Antibody Fv mutations at the HitA interface

Target, the HitA protein from Betaproteobacteria: MTDCIFCKIVSKDIPASIVYEDDDMVCFKDINPSAPVHLLLIPKTHFDSLAHAKPEHEALLGKMMMKVPQIAADNGLANGFKTQINTGKGGGQEVFHLHIHILGRPA

Starting antibody Fv: VH: QITLKESGPTLVKPTQTLTLTCTFSGFSLNSWYVSLSWIRQPPGKALEWLASILALDVKFYNPSLKSRLTVTKDTSKNQVVLTMTNMDPVDTATYYCARTGVGEDIYWGQGTLVTVSS VL: DIQMTQSPSSLSTSVGDRVTITCRASQDISDYLAWYQQKPGKAPKLLIYDATSLKSGVASRFSGSGSGTDFTFTISSLQPEDVATYFCQQESLIRATFGQGTKLEIK

This is the structural model for those sequences.
């Protein structure tokens, strides 16, 4: 999606502090963190929210969820972290590109 | 309360550089979902987007005008500045700054008419 | 680049009539479309956001519909104060793409 700022982070047109990247996903630091560690894990493929997920996204979402513990541990959250997905405006979503929040306080 | 106000010269001669300032309050440009845009409207004509500035000093320009436009911000003064070089009479328009984006949180300044003539 | 094509360019109709204006996006923009009213010498006024949602304080005779590429703005019963130019805008953080506008007059 050409007008999505998270798509622009994937394409490197917008700078971000990337902490993990592979062929399917990218993870970067939130610019306005709500916890000592606050990361955003996004798919490289654009869809607006969890409510817009299609059958073709099933494998991708599985890969992303399975990657979360490694990303959290690599960023100081081995003792625990919160994983949060805000879905739609009523759920507090403000950027409409699926993203998983990874939040915590380093040990 | 969110407000935006454009300020600068109302008359500019051909070839001169226009500098307009947007002074805003009630929000900041430090999150992913806030954008400040410059938009102009020639008398009796359609609105034309000029440029946008986001968090981390990320900027986007209208491709047809990109070589003439510069947007900068001063977060200490809550100001964004538009510079447009080599003004021509066809650039006569009302210039707006606006908080733009997605959803209902769209706010416009009152606009300032800039006339380009000898 | 996304282009917004709006029609008709002008419309003259009677008080009490139903008014319909259309906007077509060159690419799928989901429901990220706004409708504005603009009177001479004034800044644009937001009427509809997210294609179908009525802005608070806007009269219920105004409505919007559509998604993807084809969008419709409707005034159910035209009032004298509705004489204005109406235009669509793609909702975006990185640009602001506008339709050319529809000048609405009363005959």
């Amino acid at each position: 999606m050409t007008d999505c700022i998270f798509c622009k982070i994937v394409s490197k047109d917008i700078p971000a502090s990337i902490v993990y990247e592979d062929d399917d996903m990218v993870c970067f630091k939130d610019i306005n963190p709500s916890a000592p560690v606050h990361l955003l894990l996004i798919p490289k493929t654009h869809f607006d929210s969890l409510a817009h997920a299609k059958p073709e996204h099933e494998a991708l979402l599985g890969k992303m969820m399975m990657k979360v513990p490694q990303i959290a541990a690599d960023n100081g959250l081995a003792n625990g972290f919160k994983t949060q997905i805000n879905t739609g405006k009523g759920g507090g979503q403000e950027v409409f590109h699926l993203h998983i929040h990874i939040l915590g306080r380093p040990a | 309360q969110i407000t935006l106000k454009e300020s600068g010269p109302t008359l500019v001669k051909p070839t001169q550089t226009l500098t307009l300032t947007c002074t805003f309050s009630g929000f900041s440009l430090n999150s992913w979902y806030v954008s400040l845009s410059w938009i102009r409207q020639p008398p009796g004509k359609a609105l034309e987007w000029l440029a946008s500035i986001l968090a981390l000093d990320v900027k986007f320009y209208n491709p047809s005008l990109k070589s003439r436009l510069t947007v900068t911000k001063d977060t200490s003064k809550n100001q964004v500045v538009l510079t447009m070089t080599n003004m021509d009479p066809v650039d006569t328009a009302t210039y707006y700054c606006a908080r733009t984006g997605v959803g209902e949180d769209i706010y416009w300044g009152q606009g300032t008419l800039v006339t380009v003539s000898s | 680049d996304i282009q917004m094509t709006q029609s008709p360019s002008s419309l003259s109709t009677s008080v009490g009539d139903r008014v319909t204006i259309t906007c077509r996006a060159s690419q799928d923009i989901s429901d990220y479309l706004a409708w504005y009213q603009q009177k001479p010498g004034k800044a644009p006024k937001l009427l509809i956001y997210d294609a179908t949602s009525l802005k608070s304080g806007v009269a219920s005779r105004f409505s919007g519909s559509g998604s993807g590429t084809d969008f419709t703005f409707t005034i159910s019963s035209l009032q004298p104060e509705d004489v204005a130019t109406y235009f669509c805008q793609q909702e975006s953080l990185i640009r602001a793409t506008f339709g050319q506008g529809t000048k609405l007059e009363i005959k």

The target site combines a hydrophobic patch (Ile5, Phe6, Ile9, Ile14, Pro15, Phe28, Ile31) with charged residues, including Asp3, Lys8, Asp48, Lys89 and Glu94. Numbering is sequential along each chain, and antibody residues are marked heavy-chain or light-chain. No experiment supports these structures or binding outcomes; all are computed. The starting design, the first lead, has no reliable pose.

Round 1. The mutations are heavy-chain p.Ser31Gly + p.Phe60Trp + p.Gly103Phe and light-chain p.Leu93Tyr, at positions with unknown contacts. Modeling suggests that the binder loses affinity, and the starting design stays. The pose remains uncertain, so no cause can be assigned.

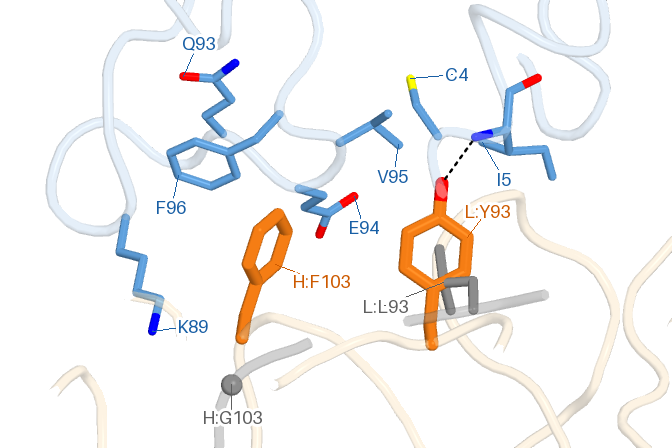
Light-chain p.Leu93Tyr and heavy-chain p.Gly103Phe near target Ile5, Lys89 and Phe96, with old side chains gray, new ones orange and target residues blue. Dashes in these pictures mark polar contacts in a single prediction; the text counts only contacts that most of the models share.

Round 2. Light-chain p.Ser92Val replaces a CDR-L3 serine whose partners are undefined. Compared with the current lead, the variant shows a predicted loss of affinity and is dropped. Valine removes a hydroxyl, but without a dependable pose the loss is unexplained.

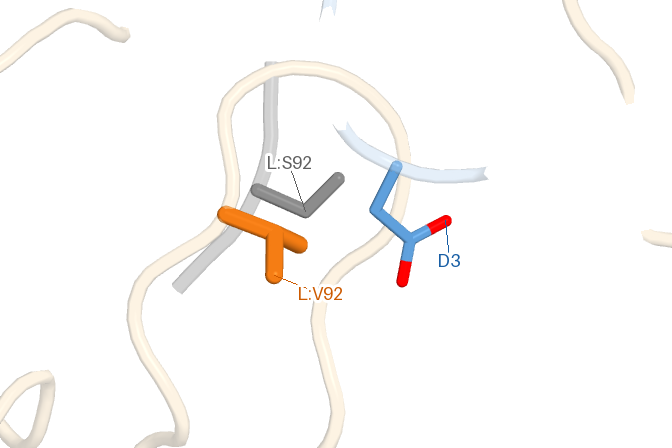
Light-chain p.Ser92Val beside target Asp3.

Round 3. Heavy-chain p.Tyr33His changes a CDR-H1 residue with no established contacts. The mutation is predicted to make the Fv bind better and is kept. A credible pose emerges, with the histidine hydrogen-bonded to target Glu94 and resting against it. The smaller ring probably places its donor better for this carboxylate.

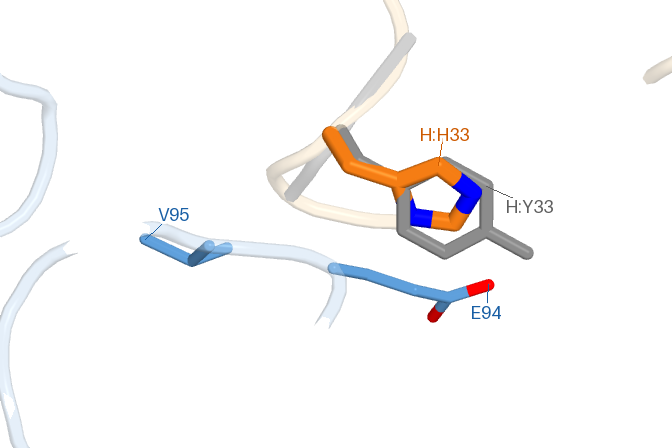
Heavy-chain p.Tyr33His with target Glu94 and Val95.

Round 4. Light-chain p.Gln90Asn shortens a CDR-L3 side chain that hydrogen-bonds to target Asp3. In this variant, modelled recognition is poorer, so glutamine stays. Asparagine only grazes the aspartate, suggesting that an amide one methylene shorter cannot reach far enough.

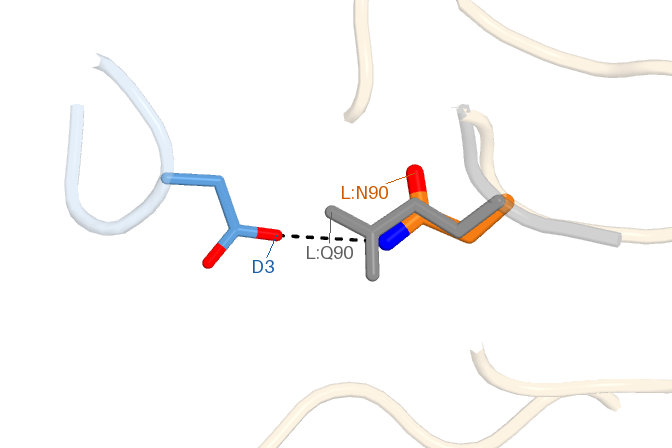
Light-chain p.Gln90Asn beside target Asp3.

Round 5. Heavy-chain p.Leu56Val trims a CDR-H2 residue lying against target Ile31. Modeling suggests a large gain in affinity, and the variant becomes the current lead. Valine keeps that contact, while heavy-chain Val102 gains target Phe96 and heavy-chain Leu54 loses target Ile5. The shorter side chain may let the whole interface settle differently.

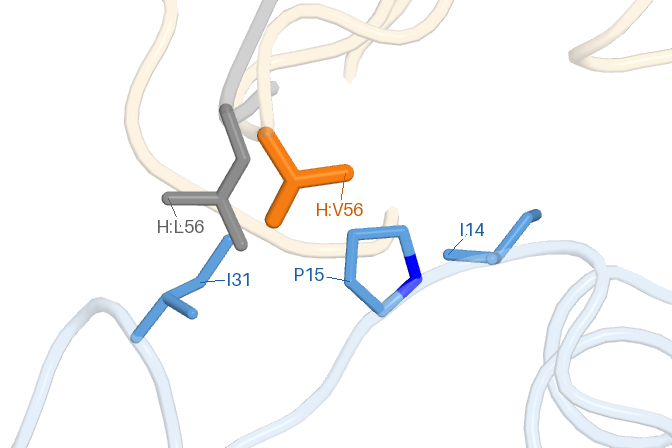
Heavy-chain p.Leu56Val with target Ile14, Pro15 and Ile31.

Round 6. Heavy-chain p.Val34Ile + p.Val58Ala + p.Gly103Ser accompany light-chain p.Tyr32Arg. Beforehand, heavy-chain Val34 has no stable contact, heavy-chain Val58 rests on target Pro15, the glycine skims target Lys89, and the tyrosine hydrogen-bonds to target Asp48. Against the current lead, computed affinity rises, and all four are kept. The arginine forms a salt bridge with target Asp48 and meets Phe96, and the serine makes a backbone hydrogen bond with target Lys89. The alanine contacts target Ile14, heavy-chain Val56 takes over target Pro15, and the isoleucine stays unengaged. The new polar pairings plausibly help, though no mutation is isolated.

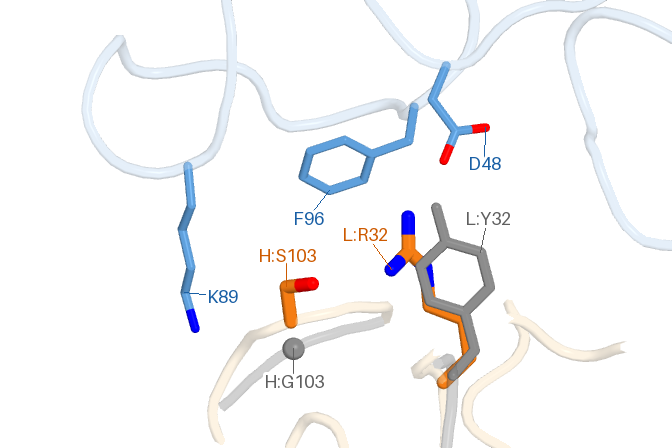
Light-chain p.Tyr32Arg and heavy-chain p.Gly103Ser with target Asp48, Lys89 and Phe96.

Round 7. Heavy-chain p.Trp32Val joins light-chain p.Gln27Ile + p.Ile94Val. The tryptophan covers target Ile5, Phe6, Ile9, Phe28 and Ile31, the glutamine brushes target Thr2, and the isoleucine lies against target Asp3 and Lys8. The set is predicted to make binding far worse and is discarded. No reliable pose remains. Lost hydrophobic bulk is a likely cause, but the three effects cannot be separated.

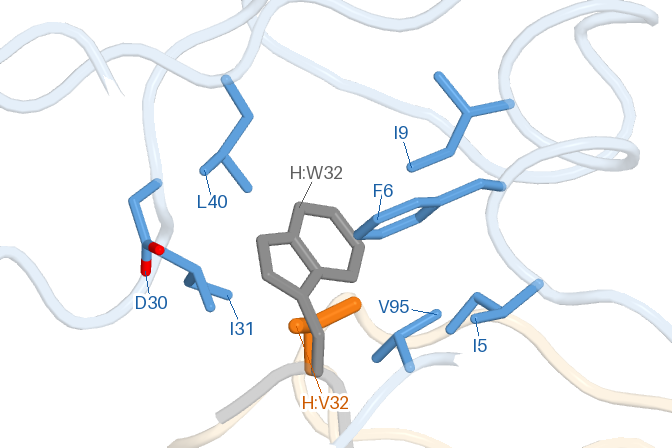
Heavy-chain p.Trp32Val with target Ile5, Phe6, Ile9 and Ile31.

Round 8. Light-chain p.Arg95Gly removes a CDR-L3 side chain that packs against target Asp3 and forms a salt bridge with it. Modelled recognition is much poorer, so arginine stays. Glycine makes no lasting contact, and light-chain Ser92 loses its hydrogen bond to the same aspartate. The arginine appears to anchor a polar network, and glycine may also loosen the loop.

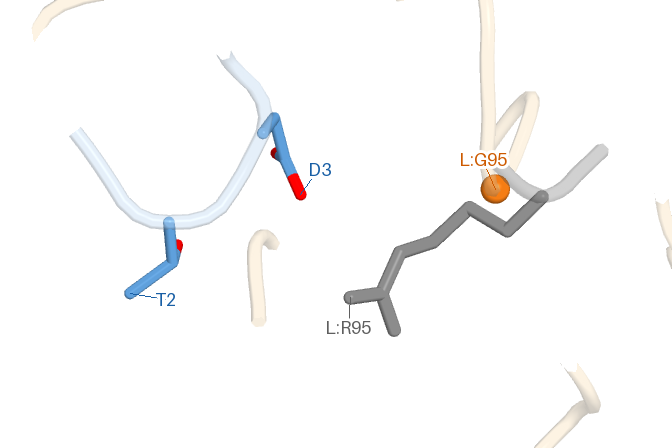
Light-chain p.Arg95Gly with target Thr2 and Asp3.

Round 9. Heavy-chain p.His33Tyr + p.Val56Leu + p.Ser103Gly revert residues that contact, respectively, target Glu94, Pro15 with Ile31, and Lys89. Modeling suggests a large loss of affinity, and the current lead stands. Tyrosine and leucine preserve the packing, but the hydrogen bonds to target Glu94 and Lys89 vanish, as does that from light-chain Ser92 to target Asp3. Packing apparently cannot compensate for them.

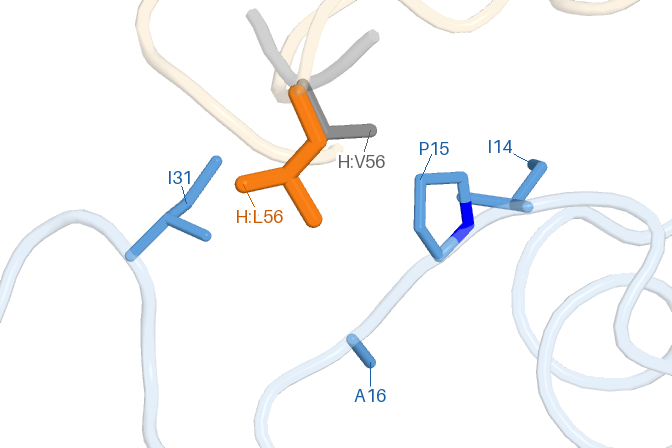
Heavy-chain p.Val56Leu with target Ile14, Pro15 and Ile31.

Round 10. Heavy-chain p.Asp57Tyr + p.Ala58Ile accompany light-chain p.Arg32Ile. The aspartate grazes target Pro15, the alanine meets target Ile14, and the arginine engages target Asp48 and Phe96. Relative to the current lead, predicted affinity falls sharply, and the set is rejected. The Fv can no longer be placed reliably. Crowding in CDR-H2 and removal of the salt bridge are both possible causes.

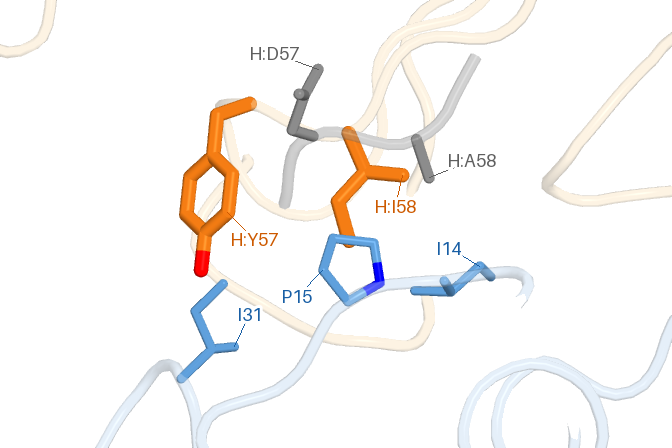
Heavy-chain p.Asp57Tyr + p.Ala58Ile with target Ile14, Pro15 and Ile31.

Round 11. Heavy-chain p.Trp32Ile alone replaces the CDR-H1 ring spanning the hydrophobic patch. The mutation is expected to make the Fv bind far worse and is dropped. Isoleucine reaches target Ile5 and Phe6 but loses Ile9, Phe28 and Ile31. The patch seems to require the breadth of the indole as well as its hydrophobicity.

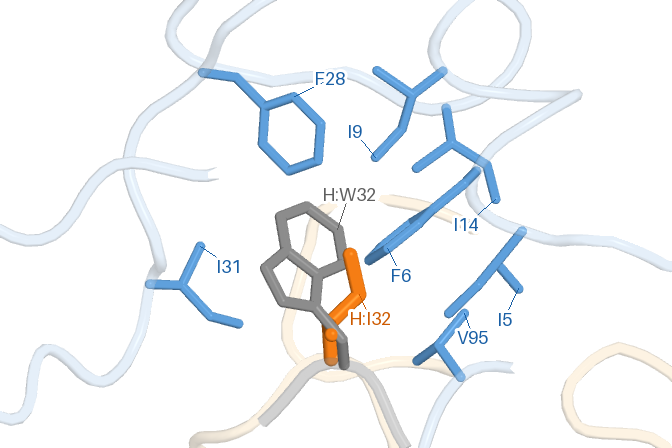
Heavy-chain p.Trp32Ile with target Ile5, Phe6, Ile9, Phe28 and Ile31.

Round 12. Light-chain p.Ile94Arg adds charge where isoleucine rests against target Asp3 and Lys8. In this variant, computed recognition is much poorer, so isoleucine stays. The new arginine pairs with the aspartate but presses against the like-charged lysine, and light-chain Gln90 and Arg95 lose their bonds to target Asp3. Repulsion and competition probably outweigh the new salt bridge and the contacts heavy-chain Trp32 gains with target Asp30 and Leu40.

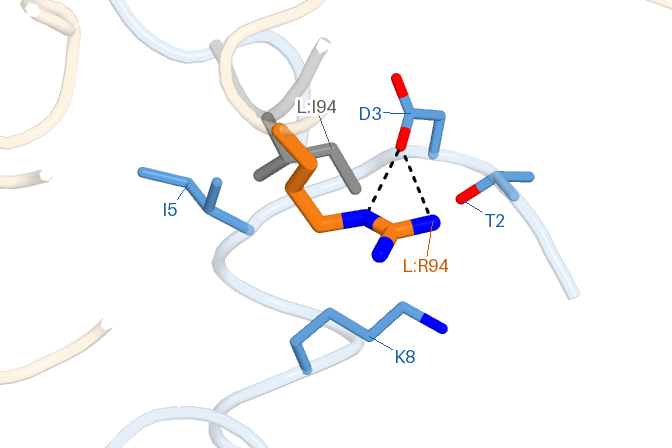
Light-chain p.Ile94Arg with target Asp3 and Lys8.

Round 13. Heavy-chain p.Ser31Lys + p.Thr100Val + p.Glu104Pro replace a serine skimming target Ile31 and Asn32 and two CDR-H3 residues without stable contacts. Modeling suggests a gain in affinity, and all three are carried forward. The lysine packs against target Asn32, and the proline brushes target Lys89. Heavy-chain Val102 gains target Lys89 and Glu94, and heavy-chain Ser103 adds a hydrogen bond to that target lysine. A better-seated CDR-H3 may contribute, but credit belongs to the set.

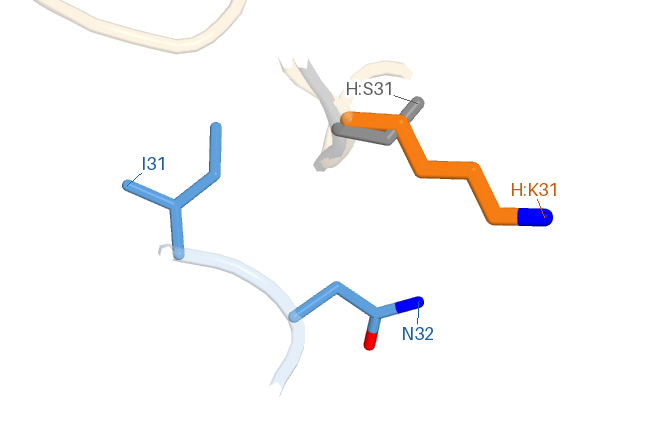
Heavy-chain p.Ser31Lys with target Ile31 and Asn32.

Round 14. Heavy-chain p.Asn30Thr joins light-chain p.Ser30Phe + p.Ser92His. The asparagine grazes target Ile31 and Asn32, light-chain Ser30 is unengaged, and light-chain Ser92 hydrogen-bonds to target Asp3. Compared with the current lead, the variant shows a large predicted loss of affinity and is discarded. Threonine remains marginal, phenylalanine meets target His52, and the new histidine touches target Asp3 without the hydrogen bond. Heavy-chain Trp32 gains contacts while heavy-chain Lys31, Leu54 and Val56 lose packing, so both the missing bond and a shifted pose may matter.

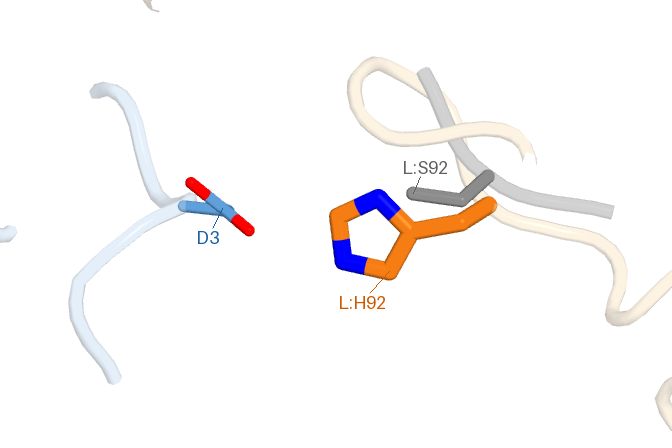
Light-chain p.Ser92His beside target Asp3, with the old binder overlaid on the new pose.

Round 15. Heavy-chain p.Trp32Met + p.Ser103Gly accompany light-chain p.Arg32Tyr + p.Asp50Gly. The tryptophan covers the hydrophobic patch, the serine hydrogen-bonds to target Lys89, and the arginine and aspartate form salt bridges with target Asp48 and Lys89, respectively. The set is predicted to make binding far worse and is rejected. Methionine retains only target Ile5 and Ile31, tyrosine offers target Asp48 just a hydrogen bond, and both glycines disengage. Heavy-chain Lys31 and Val102 also lose packing. Several losses probably add up.

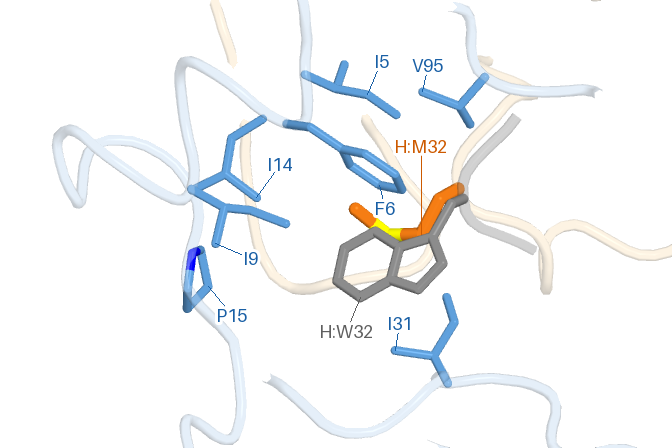
Heavy-chain p.Trp32Met with target Ile5, Phe6, Ile9 and Ile31.

Round 16. Heavy-chain p.Lys31Met neutralizes a side chain lying along target Asn32. Modelled recognition is essentially intact, and the current lead is retained. Methionine makes the same contact, suggesting that the charge matters little here.

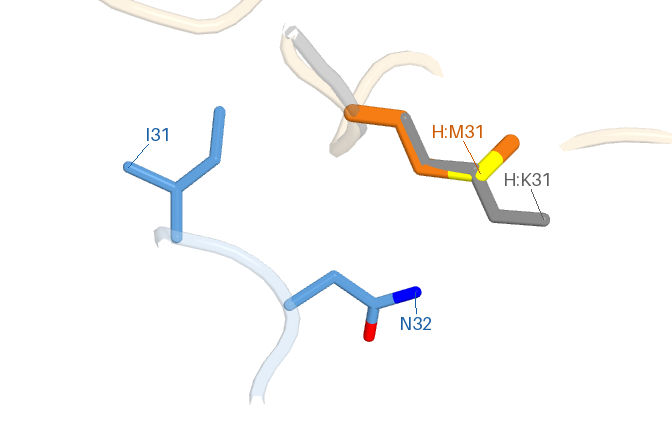
Heavy-chain p.Lys31Met with target Ile31 and Asn32.

Round 17. Heavy-chain p.Ser103Tyr enlarges a residue making backbone and side-chain hydrogen bonds with target Lys89. Modeling suggests that the binder retains about the same affinity, and serine stays. Tyrosine keeps only the backbone bond, which may therefore be the more important one.

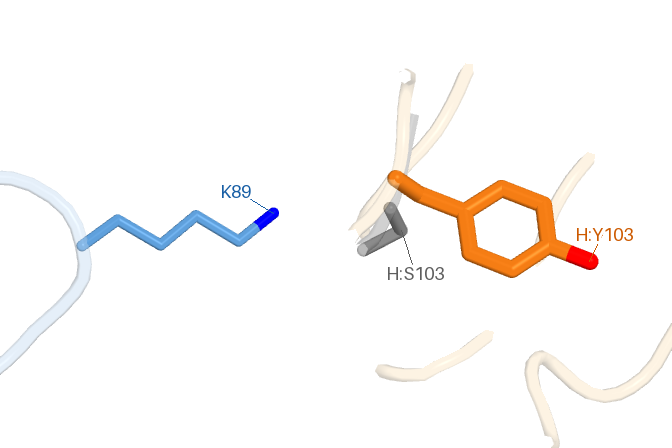
Heavy-chain p.Ser103Tyr beside target Lys89.

The best design, from round 13, carries heavy-chain p.Ser31Lys + p.Tyr33His + p.Val34Ile + p.Leu56Val + p.Val58Ala + p.Thr100Val + p.Gly103Ser + p.Glu104Pro and light-chain p.Tyr32Arg. Its interface is confidently modelled, and its predicted binding far exceeds that of the start.

Final Fv: VH: QITLKESGPTLVKPTQTLTLTCTFSGFSLNKWHISLSWIRQPPGKALEWLASILAVDAKFYNPSLKSRLTVTKDTSKNQVVLTMTNMDPVDTATYYCARVGVSPDIYWGQGTLVTVSS VL: DIQMTQSPSSLSTSVGDRVTITCRASQDISDRLAWYQQKPGKAPKLLIYDATSLKSGVASRFSGSGSGTDFTFTISSLQPEDVATYFCQQESLIRATFGQGTKLEIK

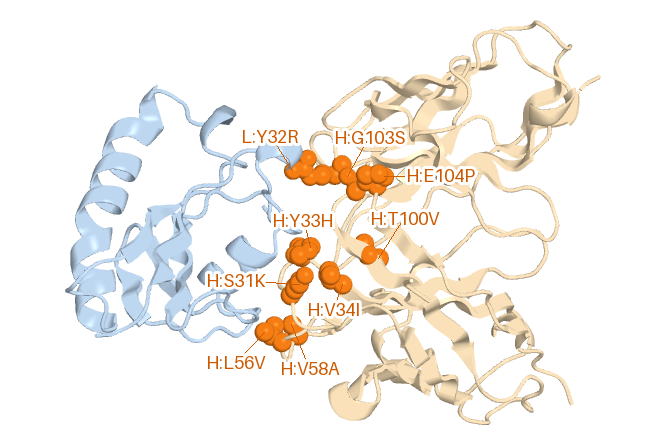
The final complex, with the target pale blue, the binder pale orange and side chains that differ from the start as orange spheres.

The predictions favor a broad aromatic anchor on HitA's hydrophobic patch, supplied by heavy-chain Trp32, with compact heavy-chain Val56 and Ala58 alongside. Heavy-chain Leu54, Phe60 and Val102 and light-chain Leu93 add nonpolar packing. They also favor matched partners for the target's charges: heavy-chain His33 for Glu94, light-chain Gln90, Ser92 and Arg95 for Asp3 and, on evidence from combined mutations, light-chain Arg32 for Asp48 and light-chain Asp50 with heavy-chain Ser103 for Lys89. Heavy-chain positions 31 and 103 tolerate methionine and tyrosine, respectively. The models disfavor shrinking the tryptophan, restoring leucine at heavy-chain 56, shortening or removing the donors around target Asp3, and placing arginine at light-chain 94, where neutral isoleucine better suits the neighboring target Lys8.